User: The target is bacterial 2,5-dichloro-2,5-cyclohexadiene-1,4-diol dehydrogenase.

Target sequence: MTAVHYEDMRNKVALVTGAASGIGEACARQFAAQGCRLLLMDRDEERLHGLSQALGAIAAPGSVTDEATVSAAVDSCLRHFGGLDYAVNSAGVAGAPAAIAETTLDAWQEVININLTGVFLCLKHQLRVMQAAGSGAIVNIASGAGVIATPHLSPYCASKHGVLGLTRTAAMELATGGVRINAVLPGSTQTPMLEASLQQGPQLEKMILASIPCGRMGSAEEIAAAALWLCSSQASYVNGHSLVVDGGTLCR

Starting nanobody, numbered sequentially like the target: EVQLVESGGGLVQPGRSLTLSCAASGFAVSENIMGWYRQAPGKQRELVAAIFKDLTDYADSVKGRFTISRDNAKNSIYLQMNSLRPEDTALYYCARLLPVDPHGLLPVWGQGTQVTVSS

Modelled complex:
């Protein structure tokens, strides 16, 4: 992929959650390539430290479900870098499949707490700083599950629909304040998590490839490129948007 | 509106055969990954077989005994189950598998049809 340069991102401050792998990692690497100063959050402390050392970033290990951890990470951006310009909220889990009637409250809460409450907590503290500064851009990583039904993944589906609701609501609250909030809705993306799930069906990957209109999965780098564009000044009139990045899967 | 209606389940003796059918509406089975899943009591739902175009795939536990097929004119898929065993007892679901999520395929299920293998 040919590198895109955003001159105005140099020395800006970016915070990425879910940064230790997949889409979050790709976002962190692309922000670093633009000359951003970085704070990276993830529960996986070992992987997070490795990535942070490689990128010269501040590591903030912990869960997005812990408000004190989220608040401290945002405050650390202020303390070390003087502000916060961009955030990508990429932490999430899929949960175990079950019919709604068979889903335990604990299973429900686990997914809702990470995917929805965690995004809320991140928004709450990110917007506190960005609103005070009068500038900022936030991207929430959602899913096609945010706009279609996904039987047997009801907590995941509900959480991703809820993220789009939070995105639109935050965009309207901050509409005149210089802060933009958008979402990216990825399709099938080549990540370690997807590769592990495909090992149980040796032809499932081929079926996925044949079923996507463009004939291939997206890369984490392609999803991250969309997230960076939404953070950039090139997207200055884009606010409250749910940007589908799926090779044409949903539009057919 | 997308609908998947399974039929053909029932009580059958070990070693016998059964054919499940799934009629789809609201989309073309020929243009989608279709699959059969099963859920035995107390267990998680598992993919049994999948079909898309000329590609098929099977769980190891049923390979050689089960065959998935498609009839585009009837907008239907089938599961031919041979040499049935008591451990094949389960609720069987027809599914449309959607590649709309970064974590993989998201199944859209039918109502299910019960298969009971017992003397």
């Amino acid at each position: 992929m040919t590198a895109v340069h955003y001159e105005d991102m140099r020395n800006k401050v970016a915070l990425v959650t879910g940064a230790a792998s997949g889409i979050g990692e790709a976002c962190a690497r692309q922000f670093a390539a633009q000359g951003c100063r970085l704070l990276l959050m993830d529960r996986d402390e070992e992987r997070l430290h490795g990535l942070s050392q490689a990128l010269g970033a501040i590591a903030a290990p912990g869960s997005v479900t812990d408000e004190a951890t989220v608040s401290a990470a945002v405050d650390s951006c202020l303390r070390h870098f003087g502000g916060l310009d961009y955030a990508v909220n990429s932490a999430g889990v899929a949960g175990a499949p079950a019919a709604i009637a068979e889903t335990t409250l604990d299973a429900w809460q686990e997914v809702i707490n990470i995917n929805l409450t965690g995004v809320f907590l991140c928004l709450k503290h990110q917007l506190r700083v960005m609103q005070a500064a009068g500038s900022g851009a936030i991207v929430n990583i959602a899913s096609g599950a945010g706009v279609i039904a996904t039987p047997h993944l009801s907590p995941y589906c509900a959480s991703k629909h809820g993220v789009l609701g939070l995105t639109r609501t935050a965009a309207m609250e901050l509409a005149t304040g210089g802060v933009r909030i958008n979402a990216v809705l990825p399709g099938s993306t080549q990540t370690p998590m997807l590769e592990a799930s495909l090992q149980q069906g040796p032809q499932l990957e081929k079926m996925i490839l044949a079923s996507i209109p463009c004939g291939r999965m997206g890369s984490a780098e392609e999803i991250a490129a969309a997230a960076l564009w939404l953070c950039s000044s090139q997207a200055s009139y884009v606010n409250g948007h749910s940007l589908v990045v799926d090779g044409g899967t949903l539009c057919r | 509106e997308v609908q998947l209606v399974e039929s053909g389940g029932g009580l059958v003796q070990p070693g016998r055969s059964l054919t499940l059918s799934c009629a789809a509406s609201g989309f073309a089975v020929s243009e989608n990954i279709m699959g059969w899943y099963r859920q035995a009591p107390g267990k998680q739902r598992e993919l049994v077989a999948a079909i898309f175009k000329d590609l098929t795939d099977y769980a190891d536990s049923v390979k050689g005994r089960f065959t998935i097929s498609r009839d585009n004119a009837k907008n239907s898929i089938y599961l031919q189950m041979n040499s049935l065993r008591p451990e094949d007892t389960a609720l069987y679901y027809c599914a449309r598998l959607l590649p709309v999520d970064p974590h993989g395929l998201l199944p859209v299920w039918g109502q299910g049809t019960q298969v009971t293998v017992s003397s």

Reply: Every structure and effect here comes from computing and comparing predicted complexes, not from measurement.

User: The first step is F52R in CDR2, where F52 has no reliably modelled contacts. Would this substitution improve our binder?

Reply: No, the predicted change is lateral, so F52 stays. Neither version docks convincingly.

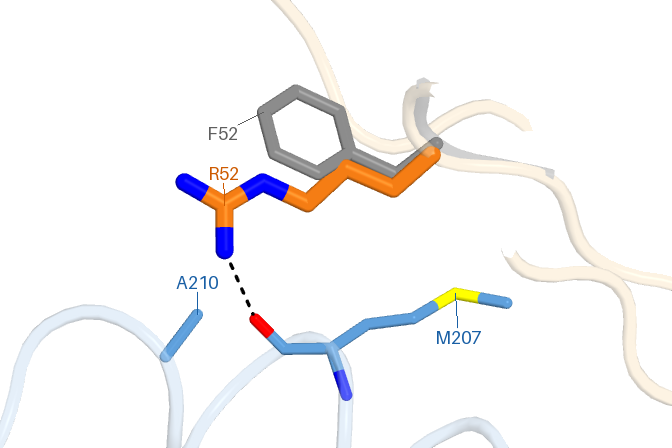
F52R near target M207 and A210, with the old binder overlaid on the new pose (old side chain gray, new orange, target blue). Throughout, dashed lines are the polar contacts of just the one model drawn; a bond that most other predictions lack is treated as absent in the text.

User: E31 in CDR1 also lacks dependable contacts. Is binding worse after E31D?

Reply: No, predicted binding is about the same. Placement remains uncertain, and E31 stays.

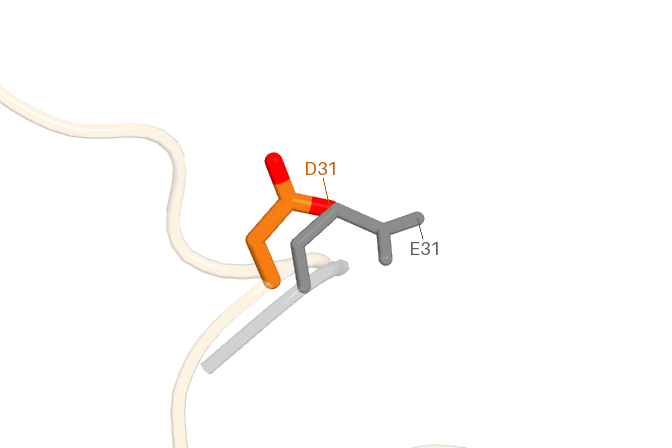
E31D, with no target residue close enough to draw.

User: Would you keep or drop D57Q in CDR2 with L98V in CDR3? Neither old residue is reliably placed.

Reply: Keep both; predicted binding improves. Q57 hydrogen-bonds to target Q203's backbone, while V98 grazes target I148. That bond may help settle the binder, but neither substitution is tested alone.

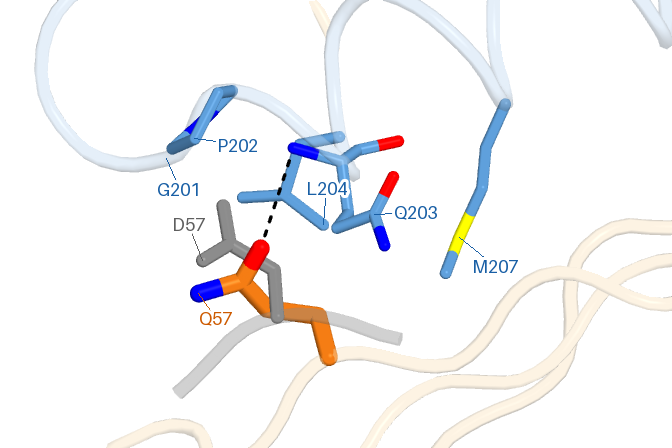
D57Q beside target Q203 and L204.

User: CDR3's P102 rests against target Y156 and M193. Should P102V be avoided?

Reply: No, it boosts predicted binding and joins the parent sequence. V102 meets target I23, T189 and T191, and its backbone hydrogen-bonds to T191. Binder D101 gains a backbone bond with target T189. Removing proline frees a backbone NH and probably lets the loop reseat.

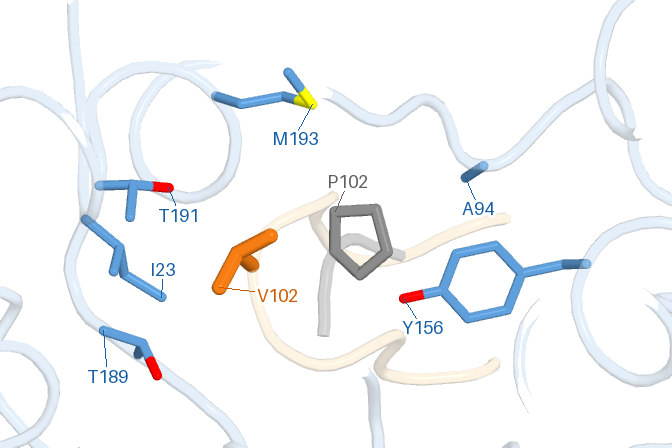
P102V among target I23, T189 and T191.

User: CDR2's K53 hydrogen-bonds to target A210's backbone. Is K53D expected to keep, gain or lose binding?

Reply: It is expected to keep it. D53 makes no stable contact, suggesting the bond matters little. K53 stays.

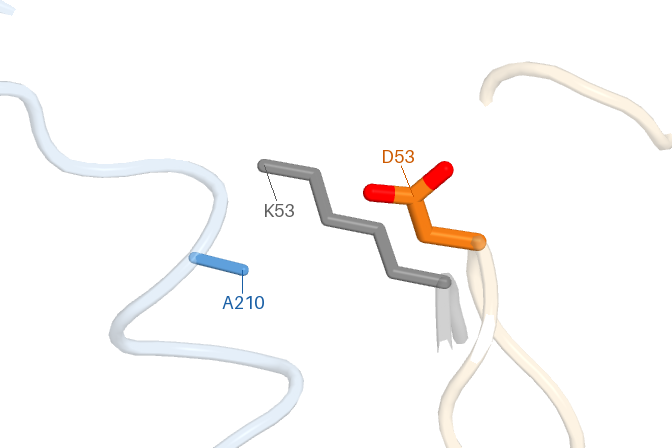
K53D near target A210.

User: CDR3's P99 only brushes target S188. Would swapping the parent sequence for the P99V variant help?

Reply: Yes, a predicted improvement, carried forward. V99 sits against target I208, and binder D101 against target Y156. Added hydrophobic contact and a freer backbone may both contribute.

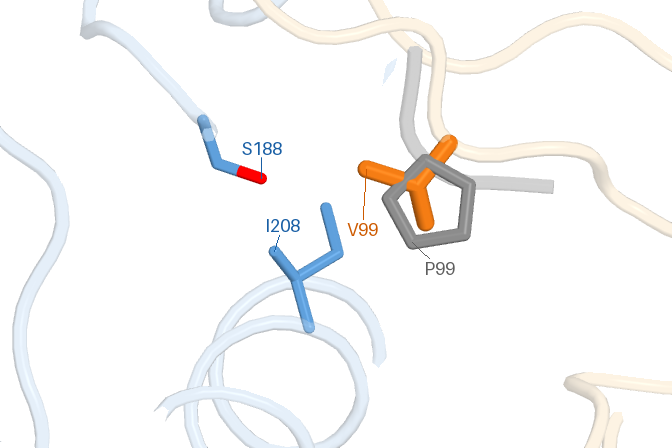
P99V with target S188 and I208.

User: CDR3's L106 leans on target P97. Is the binder worse after L106I?

Reply: Yes, it is predicted to bind worse, so L106 stays. I106 still touches that proline, but binder V98 loses target L153. Branching nearer the backbone may nudge the loop.

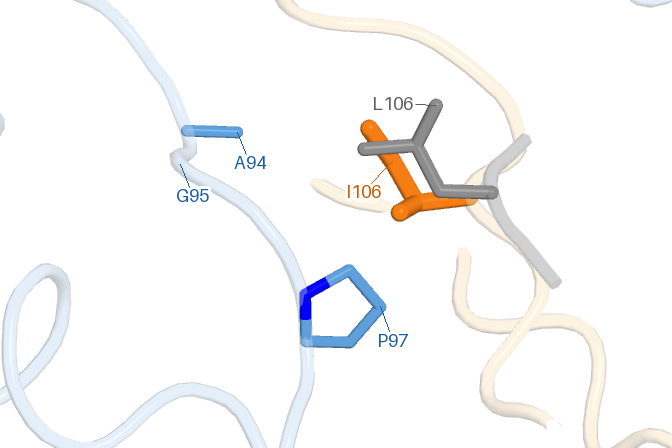
L106I beside target P97.

User: CDR3's H103 contacts target V93, A94 and Y156. Would you keep or drop H103Y?

Reply: Keep it; modelled binding improves. Y103 retains those contacts, adds target M193 and hydrogen-bonds to the backbone of target G92 and V93. The longer aromatic side chain apparently brings its hydroxyl within reach of that loop.

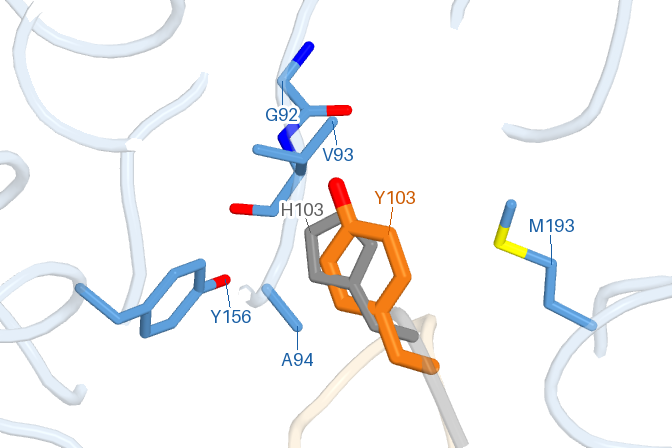
H103Y among target G92, V93, Y156 and M193.

User: Next to Y103 and those contacts, binder G104 skims target L194 and S197. Should Y103L with G104E be avoided?

Reply: Yes, predicted binding drops sharply. L103 touches target S188 instead, E104 finds no steady partner, and binder R96 loses its bond to target P151. Losing the tyrosine, adding a charge, or both could be responsible.

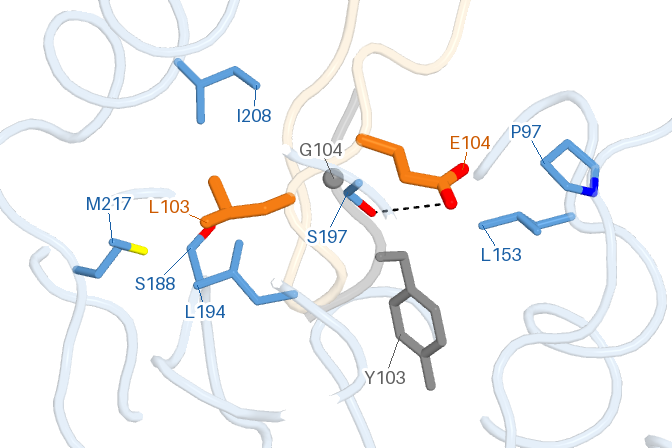
Y103L and G104E near target S188, L194 and S197, with the old binder overlaid on the new pose.

User: In CDR3, R96 hydrogen-bonds to target P151 and H152, and D101 to target S143, Y156 and T189. Would R96Y with D101Y keep, gain or lose binding?

Reply: A loss is expected, so neither is adopted. Y96 touches target H152, and Y101 target G144, G187 and S188. Packing probably cannot replace the hydrogen bonds, though each substitution's share is unknown.

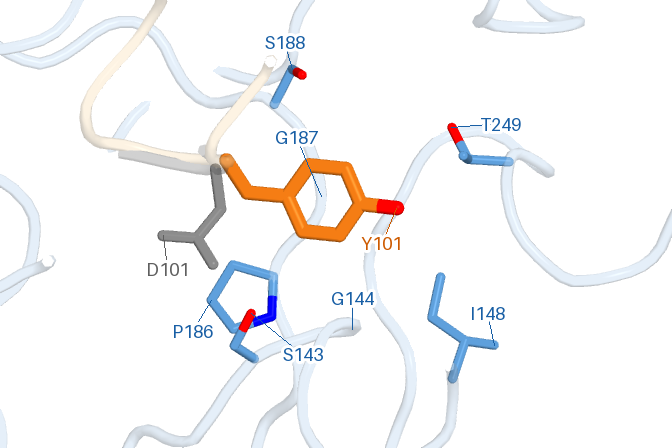
D101Y near target S143, G144, G187 and S188.

User: Binder Q57 contacts target G201, Q203 and L204, bonding to Q203's backbone. Would Q57V improve on the parent sequence?

Reply: No, a predicted setback. V57 touches target Q203, K206 and M207, but its side chain cannot hydrogen-bond, a plausible cause. Q57 stays.

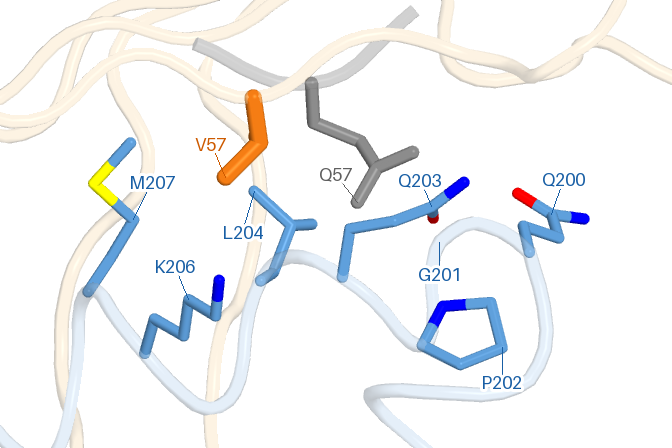
Q57V beside target Q203, K206 and M207.

User: Q57 thus keeps those contacts, while binder V102 touches target I23 and T191. Is binding worse after Q57Y with V102E?

Reply: Yes, computed binding is worse, so both are discarded. Y57 bonds to target Q200 rather than Q203. E102 keeps valine's partners and adds a backbone bond with target L194. The displaced bond or a charge beside target I23 might be the cost.

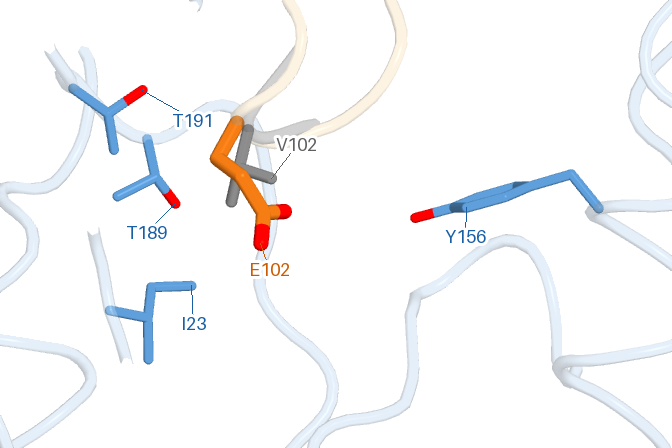
V102E near target I23 and T191.

User: CDR3's V108 lies against target P97 and H152. Keep or drop V108L?

Reply: Either way; predicted binding hardly shifts. L108 also reaches target A98, apparently to little benefit. V108 stays.

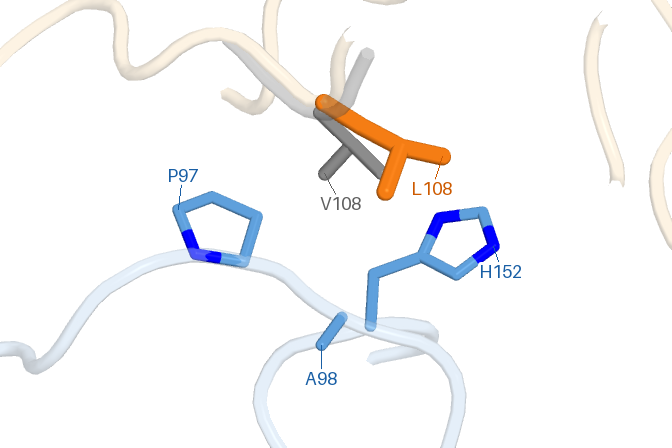
V108L with target P97, A98 and H152.

User: CDR2's T56 grazes target Q203 and M207, as binder G104 does target L194 and S197. Should T56N with G104L be avoided?

Reply: Yes, predicted binding falls steeply. N56 remains peripheral, while L104 presses against target L194, S197, L198 and M217, and the binder shifts. Crowding at 104 is plausible, though not tested separately.

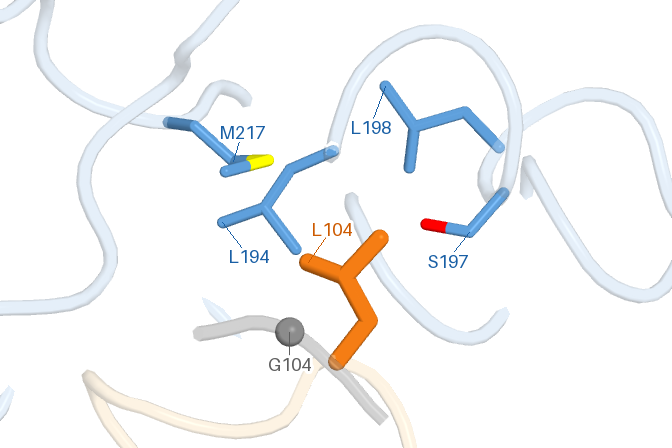
G104L among target L194, S197, L198 and M217.

User: Binder V99 rests on target I208. Is V99Y expected to keep, gain or lose binding?

Reply: A large loss is expected, so V99 stays. Y99 adds target S188 and L194, but binder D101 loses its packing against target Y156, and binder F27 against target H152. The bulky ring probably displaces the loop.

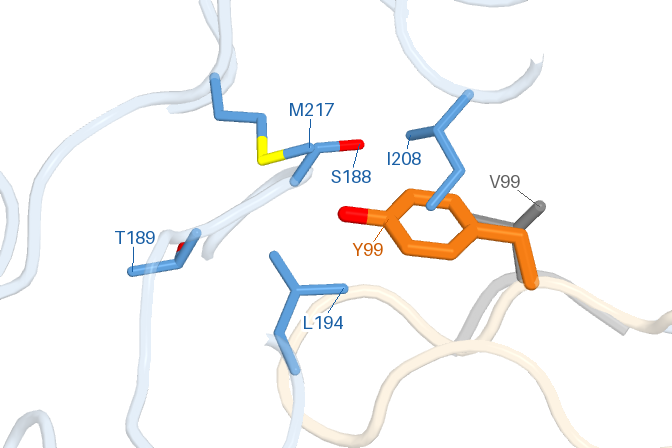
V99Y near target S188, L194 and I208.

User: In CDR3, V98 touches target L153, while L105 touches target L198, L204 and I208 and bonds through its backbone to target S197. Would V98I with L105H improve our binder?

Reply: No, a major predicted setback. I98 moves to target H152, and H105 retains only target I208. Polar histidine may suit that hydrophobic patch poorly, although either substitution could contribute.

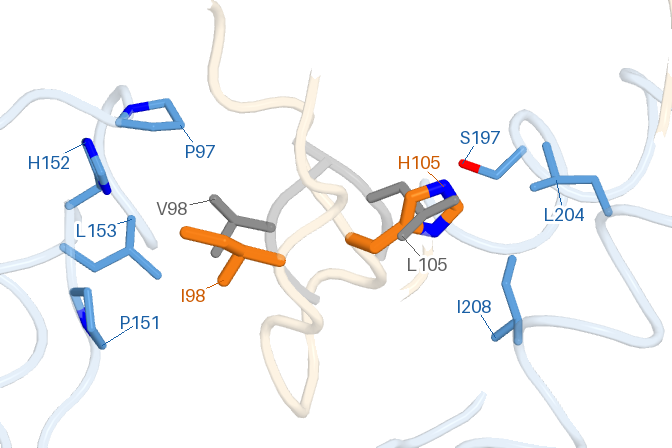
V98I and L105H near target H152, L153, L204 and I208.

User: Which design comes out best, and what does this target want?

Reply: The best carries D57Q, L98V, P99V, P102V and H103Y. It has a confidently modelled interface and is predicted to bind far better than the start.

Final sequence: EVQLVESGGGLVQPGRSLTLSCAASGFAVSENIMGWYRQAPGKQRELVAAIFKDLTQYADSVKGRFTISRDNAKNSIYLQMNSLRPEDTALYYCARLVVVDVYGLLPVWGQGTQVTVSS

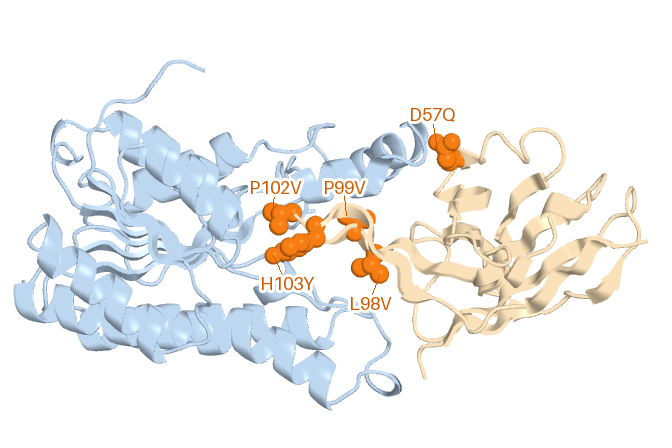
The final complex, target pale blue and binder pale orange, with substituted side chains as orange spheres.

The predictions favor an interface carried mainly by CDR3. Compact valines at 98, 99 and 102 meet target L153, I208 and I23 respectively, while leucine at 105 covers a hydrophobic helical patch and leucine at 106 meets target P97. They also favor hydrogen-bonding side chains at binder R96, D101 and Y103, supported by Q57 in CDR2.

They disfavor a bulky ring at binder position 99, isoleucine at 106 and valine at 57. Paired substitutions suggest, less firmly, keeping glycine at 104 and avoiding charge at 102 or polarity at 105. Extra local contact is a poor bargain when it costs the surrounding hydrogen bonds and packing.